# Designing a minibinder for a Bacteroidota cytosine methyltransferase

A phenylalanine on a loop of the target, a cytosine methyltransferase from Bacteroidota, touches side chains from two helices of our 69-residue starting binder. Around it lie more hydrophobic residues, histidines and several arginines.

Target sequence: MQITHNRKELIYFRKKLRNKSTLAEVKLWKHISNRKLDGRKFRRQHSVGFFILDFYCPAKKLGIELDGKHHYRREGIRKDLRKELFLKKHSIRVLRFENKWVFHDLEYVLKTIAATFHD

Starting binder: NKELEEYLMMYKYFLAINQRNLAEYLAENKEDGGKDPEVKKEIKIHRSYIASFKAFIAQVKEEIRRLAQ

Predicted structure:
Amino acid sequence: MQITHNRKELIYFRKKLRNKSTLAEVKLWKHISNRKLDGRKFRRQHSVGFFILDFYCPAKKLGIELDGKHHYRREGIRKDLRKELFLKKHSIRVLRFENKWVFHDLEYVLKTIAATFHD
Amino acid sequence: NKELEEYLMMYKYFLAINQRNLAEYLAENKEDGGKDPEVKKEIKIHRSYIASFKAFIAQVKEEIRRLAQ
Repeated sequence: MQITHNRKELIYFRKKLRNKSTLAEVKLWKHISNRKLDGRKFRRQHSVGFFILDFYCPAKKLGIELDGKHHYRREGIRKDLRKELFLKKHSIRVLRFENKWVFHDLEYVLKTIAATFHD
Repeated sequence: NKELEEYLMMYKYFLAINQRNLAEYLAENKEDGGKDPEVKKEIKIHRSYIASFKAFIAQVKEEIRRLAQ
């Protein structure tokens, strides 16, 4: 069976290679790992298809993504529509936070995440 | 072809991530006695992706080989 290589996945991958794990990711992980947030299990760097979620809770099908402010340019703000449609097809909800909120209002970030556990 | 080499690197990258994800889910499944159906679903999903990325790798390696001739 011949498999067609998709340039759109390659473009996403190139961006992912340029974006290393951030201090915000390390900080948030410290507070949600080991079931620390309402007993929910999270995983880091969870792969779904050709996409990677920074954190993922399987029990709630909840992904978390931390974005630097550079990702709010037009190309970043339009959000990867392929990614949005793919995640919706798999019933995965994604919460997105700017990296700065992890440092400046971690309680807000944690409360927002925990609120989805009760939906 | 440089782009084919990039596809190969990408498929290997996603293979490795899925293998790590699978190993973590398998460990959790063993720890909880196989009682979490969502963990079982994730195991199945990651095994499927691992098979897919292995097939992608095999195909792109053959494409690179053919172009080198």

Nothing here is measured: all structures and outcomes come from structure prediction. Each design edits the reference, meaning the best binder so far, and is compared with it. Edits always refer to binder positions.

## Design 1

With R20Q and E24Q, both in helix 1, predicted binding goes down. Q20 loses the arginine's hydrogen bond to the backbone of target Q45. Q24 still touches target R43, but its backbone hydrogen bond is gone. Either loss could matter.

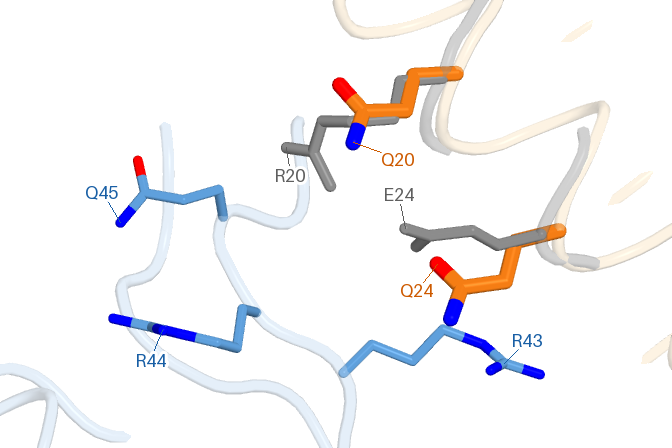
R20Q and E24Q near target R43, R44 and Q45, with old side chains gray, new ones orange and target residues blue. Only one of the repeated predictions is pictured each time, with dashes for its possible hydrogen bonds; the text goes by what most predictions agree on, which may be fewer bonds.

## Design 2

Y13H, I17L and E28D in helix 1 are predicted to make the binder more potent. H13 keeps target F13 but releases I52, while L17 touches both I52 and S47. The shorter D28 keeps a salt bridge to target R43 and trades R35 for K41. Credit cannot be divided, and all three edits enter the new reference.

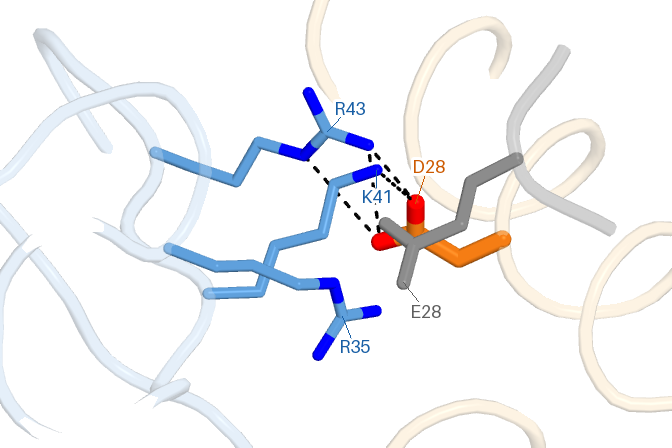
E28D with target R35, K41 and R43.

## Design 3

Consider E6W, E24D and E38K. Predicted binding is greatly diminished. W6 rests on target L10 and R14 without the salt bridge to R14, and D24 loses the backbone hydrogen bond to R43. In helix 2, K38 gives up a salt bridge to target K61 and bonds to the A59 backbone. Shedding two acids beside basic residues may contribute.

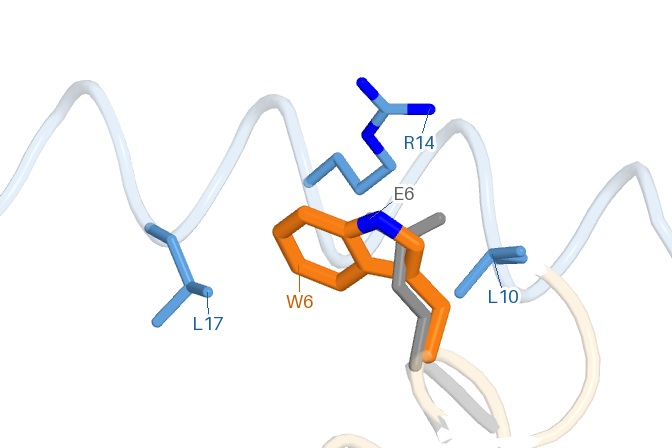
E6W with target L10, R14 and L17.

## Design 4

What M9R, F53W and E63Q do to computed binding is lower it. R9 is peripheral, W53 still meets target F50, and Q63 retains the hydrogen bond to target H5. Binder Y49, however, loses contact with target G49, perhaps displaced by the bulkier tryptophan one turn away.

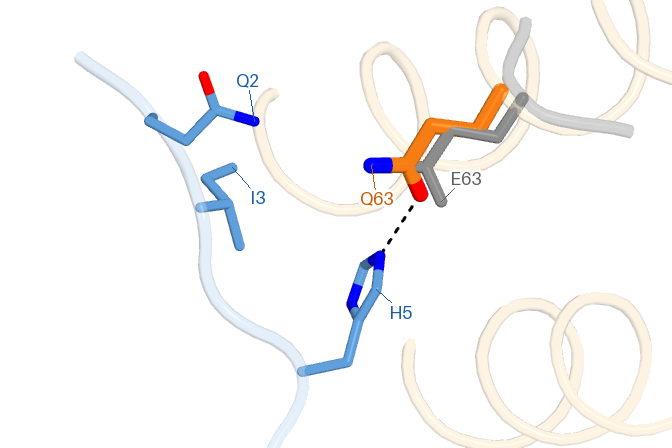
E63Q with target Q2, I3 and H5.

## Design 5

M9V, L17P and D36E are expected to leave the binder far less potent. V9 gains contact with target F13, and loop position 36 stays off the interface. P17 only grazes S47 and I52, where leucine sat snugly. Proline lacks the amide hydrogen a helix needs, making it the likeliest cause.

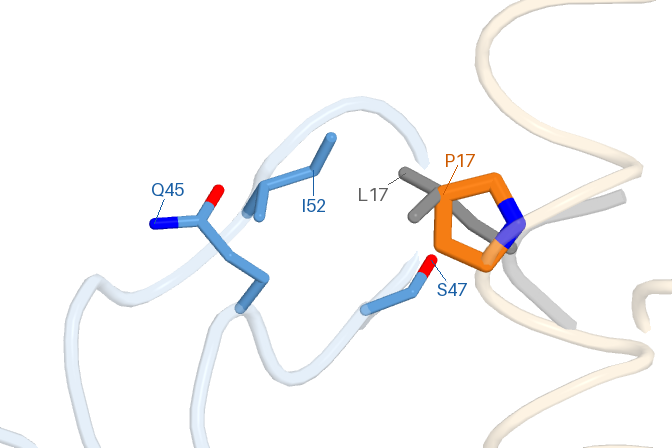
L17P with target Q45, S47 and I52.

## Design 6

Here we examine E3K and N21E, which sharply reduce predicted binding. K3 loses the salt bridge to target R7. E21 pairs with target K16 but abandons the backbone of Q45 and S47. Asparagine can donate hydrogen bonds to backbone carbonyls and glutamate cannot, which may explain the shift.

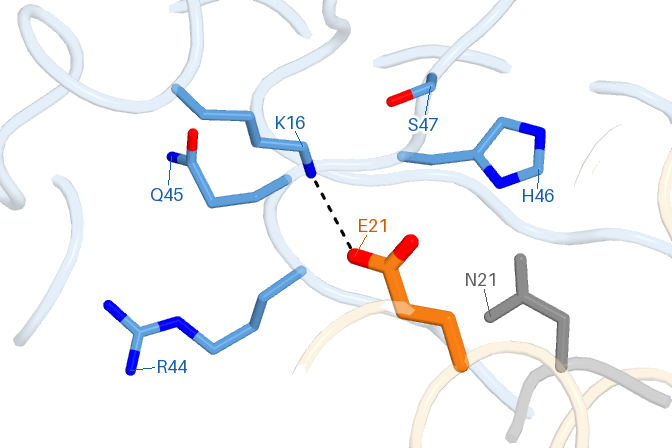
N21E with target K16, R44, Q45, H46 and S47.

## Design 7

With E6K, Y7F and E38G, modelled binding stays about level, and the reference stands. K6 puts a positive charge beside target R14, F7 keeps the ring contacts without the hydrogen bond to the R7 backbone, and G38 cannot pair with K61. These salt bridges therefore seem dispensable, so their loss is a doubtful explanation for design 3.

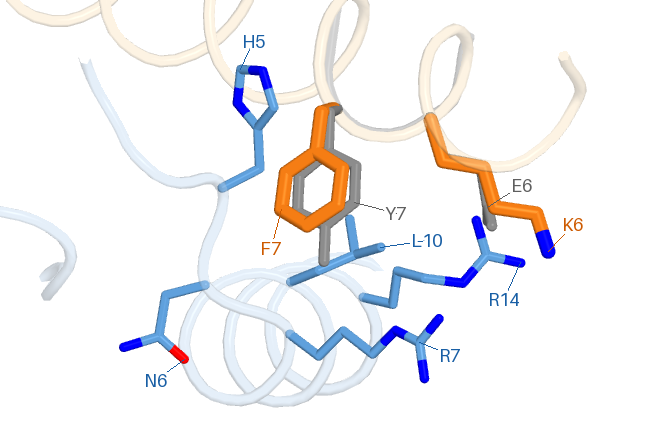
Y7F and E6K with target H5, N6, R7, L10 and R14.

## Design 8

E6R, M10F and L17D make the binder much less potent in the prediction, which cannot place it reliably. In the reference, M10 nestles among target E9, L10, F13 and F50, and L17 covers I52. A rigid ring or a buried charge could disrupt this patch, but there are no dependable new contacts to check.

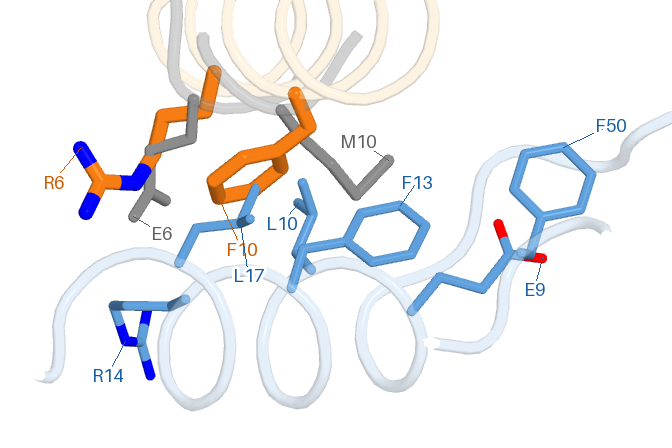
M10F and E6R with target E9, L10, F13, R14, L17 and F50.

## Design 9

Next come E6F and N18Y. Computed binding is strongly diminished. F6 lies against target L10 and R14 without a salt bridge. Y18 trades a hydrogen bond to target S47 for one to the G49 backbone, and binder Y49 loses its own bond there. The larger side chain may be intruding on that partnership.

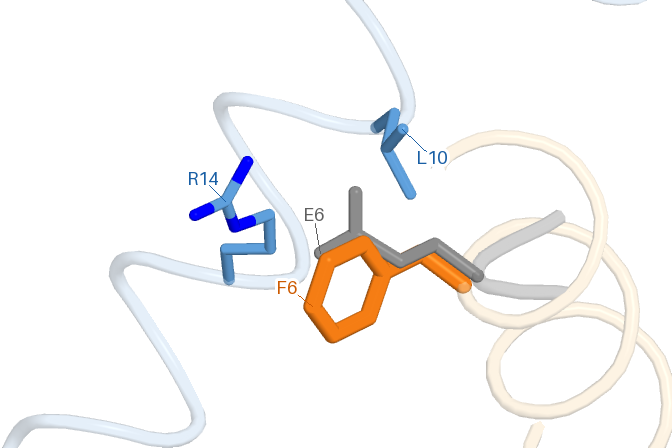
E6F with target L10 and R14.

## Design 10

Under Y25A and E42D, predicted binding stays roughly put, so neither is kept. A25 gives up the tyrosine's contacts with target H46 and P58 and only brushes R43. D42, in helix 2, swaps hydrogen bonds to target H46 and Y56 for a salt bridge to R43. Either the ring contributes little or new charge pairing compensates.

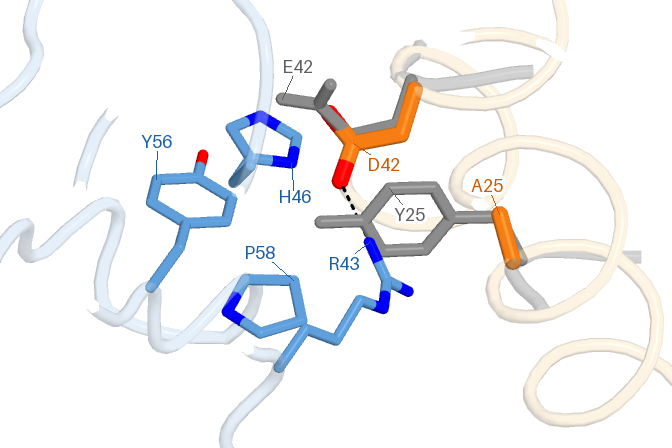
Y25A and E42D with target R43, H46, Y56 and P58.

## Design 11

Y7T and H13S are expected to render the binder less potent. T7 leaves target H5, N6, R7 and L10 for I3, and S13 leaves target F13 for L17. Both edits replace rings with small polar groups, which probably cover this surface less well.

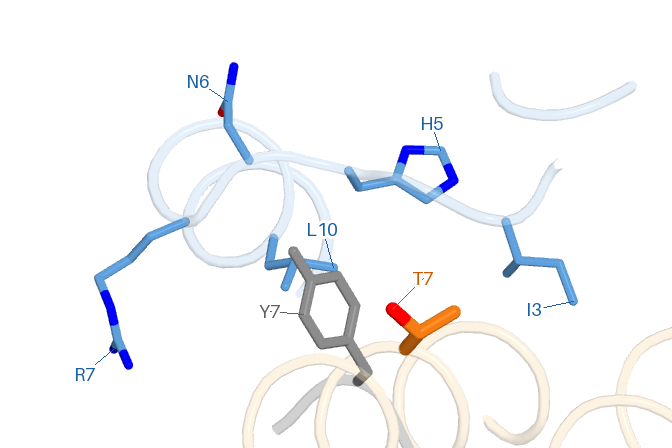
Y7T with target I3, H5, N6, R7 and L10.

## Design 12

Now take E38V and F56L in helix 2. Predicted binding is enhanced. V38 exchanges the salt bridge to target K61 for contact with P58, whose nonpolar ring suits valine. L56 keeps target I3 but releases F50. Neither edit is tested alone, and both pass into the new reference.

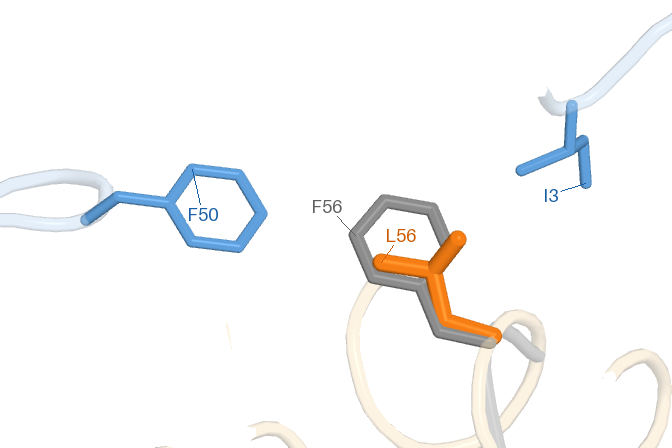
F56L with target I3 and F50.

## Design 13

With Y7F, M9R and R66E, computed binding hardly moves, and the reference is retained. F7 loses the hydrogen bond to the backbone of target R7 but still contacts H5, N6 and L10. Neither R9 nor E66 engages the target steadily.

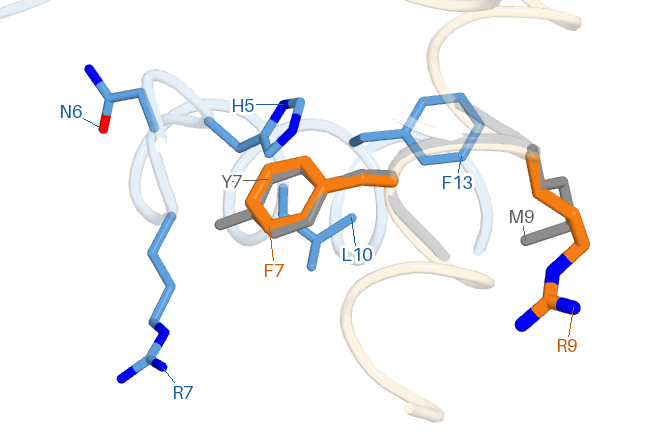
Y7F and M9R with target H5, N6, R7, L10 and F13.

## Design 14

F14I, K41R and E42N are predicted to cut potency severely, and no trustworthy complex emerges. In the reference, F14 spans target F13, F50 and I52, whereas binder K41 merely sits near the like-charged target K61 and E42 grazes H46 and Y56. Losing the central ring is the most plausible cause, though it is not isolated.

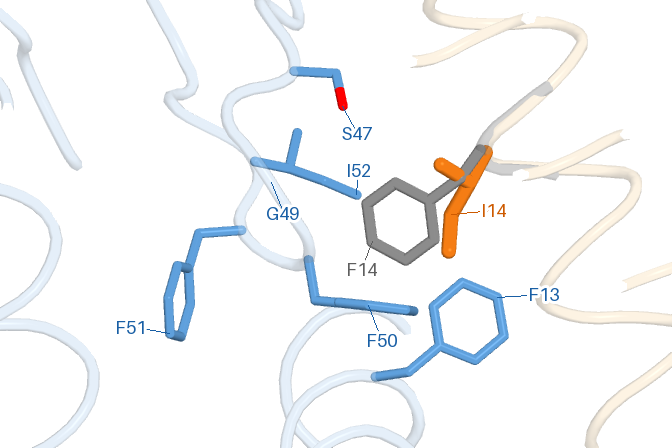
F14I laid onto the reference's pose, with target F13, S47, G49, F50, F51 and I52.

## Design 15

We turn to M10W and V38A. Modelled binding is heavily diminished. A38 still touches target P58 and adds A59. W10 leaves target E9, L10 and F50 for R14 and L17, keeping only F13, and binder E63 loses target H5. The indole probably cannot fit where flexible methionine does, consistent with design 8.

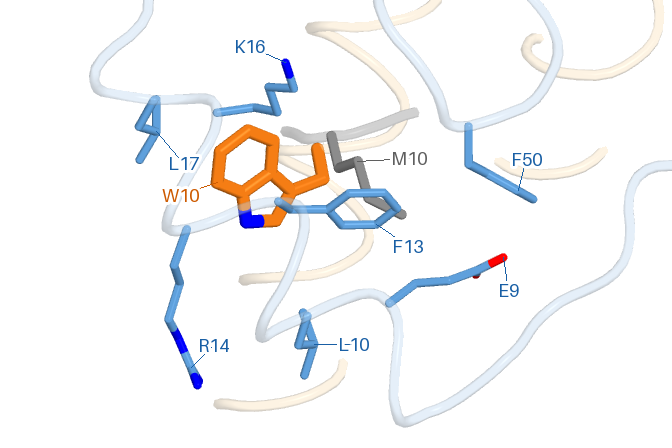
M10W with target E9, L10, F13, R14, K16, L17 and F50.

## Design 16

Given Y7F and R66E, expected binding holds about steady, and the reference stays. F7 again occupies the tyrosine's place on target H5, N6 and L10, suggesting that the hydroxyl adds little. Position 66 has no stable target contact with either charge.

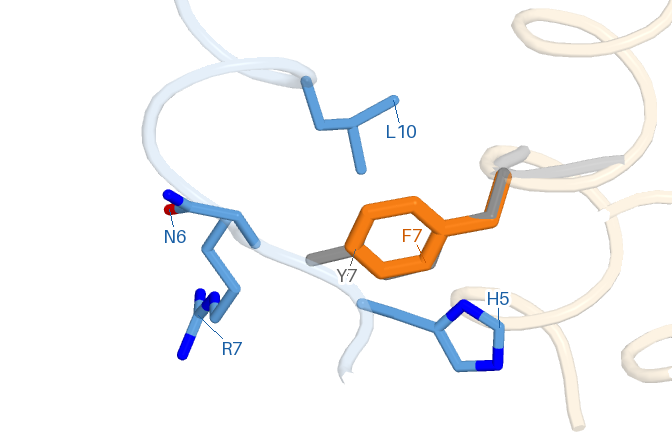
Y7F with target H5, N6, R7 and L10.

## Design 17

Y7F and M9R leave the binder about equally potent in the prediction and are not adopted. F7 preserves the ring contacts, and R9 skims target F13 as methionine did. This tolerance suggests that the drop in design 4 comes from F53W, E63Q or both.

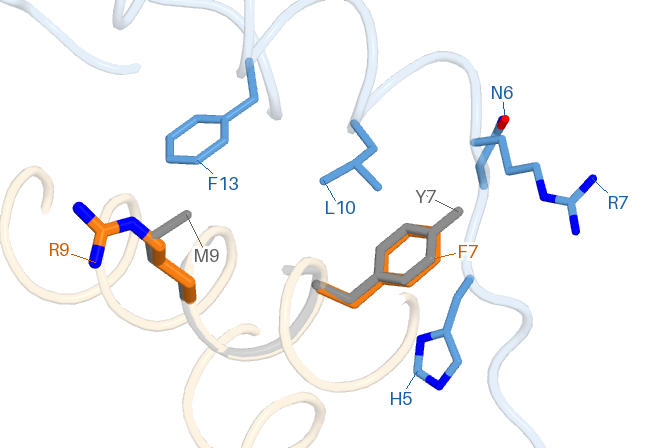
Y7F and M9R beside target H5, N6, R7, L10 and F13.

## What the target wants

The best binder overall is design 12, carrying Y13H, I17L, E28D, E38V and F56L. Its interface is modelled with confidence, and its predicted binding is far better than the starting binder's.

Final binder: NKELEEYLMMYKHFLALNQRNLAEYLADNKEDGGKDPVVKKEIKIHRSYIASFKALIAQVKEEIRRLAQ

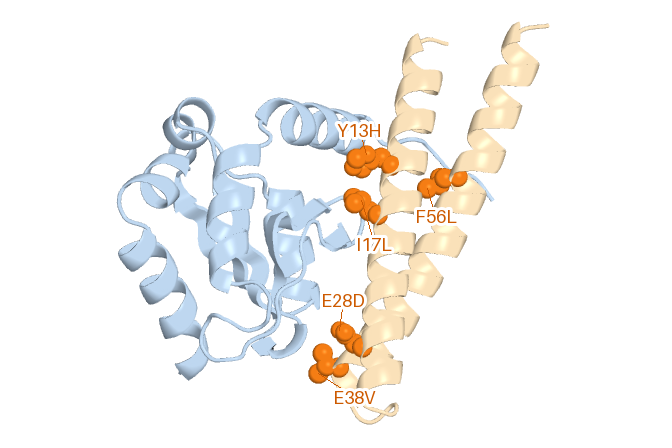
The final complex, with the target pale blue, the binder pale orange and side chains that differ from the start as orange spheres.

Because the edits come in groups, lessons about single positions are inferences. The predictions favor a closely fitted hydrophobic center against target L10, F13, F50 and I52: flexible methionine at binder position 10, phenylalanine at 14 and 53, and leucine at 17. Position 7 wants an aromatic ring, with or without a hydroxyl. The best design also sets V38 against target P58 and L56 against target I3.

Beside this center, the predictions favor small amides, binder N18 and N21, hydrogen bonding to target S47 and the Q45 backbone. Binder R20 and E24 are worth keeping as a pair, and D28 suits target K41 and R43. Positions 9 and 66 tolerate changes of charge, and the salt bridges from 6 and 38 appear optional.

The predictions argue against aromatic bulk at 6, 10 or 18, proline or an acid at 17, glutamate at 21, and giving up the ring at 7 or 14.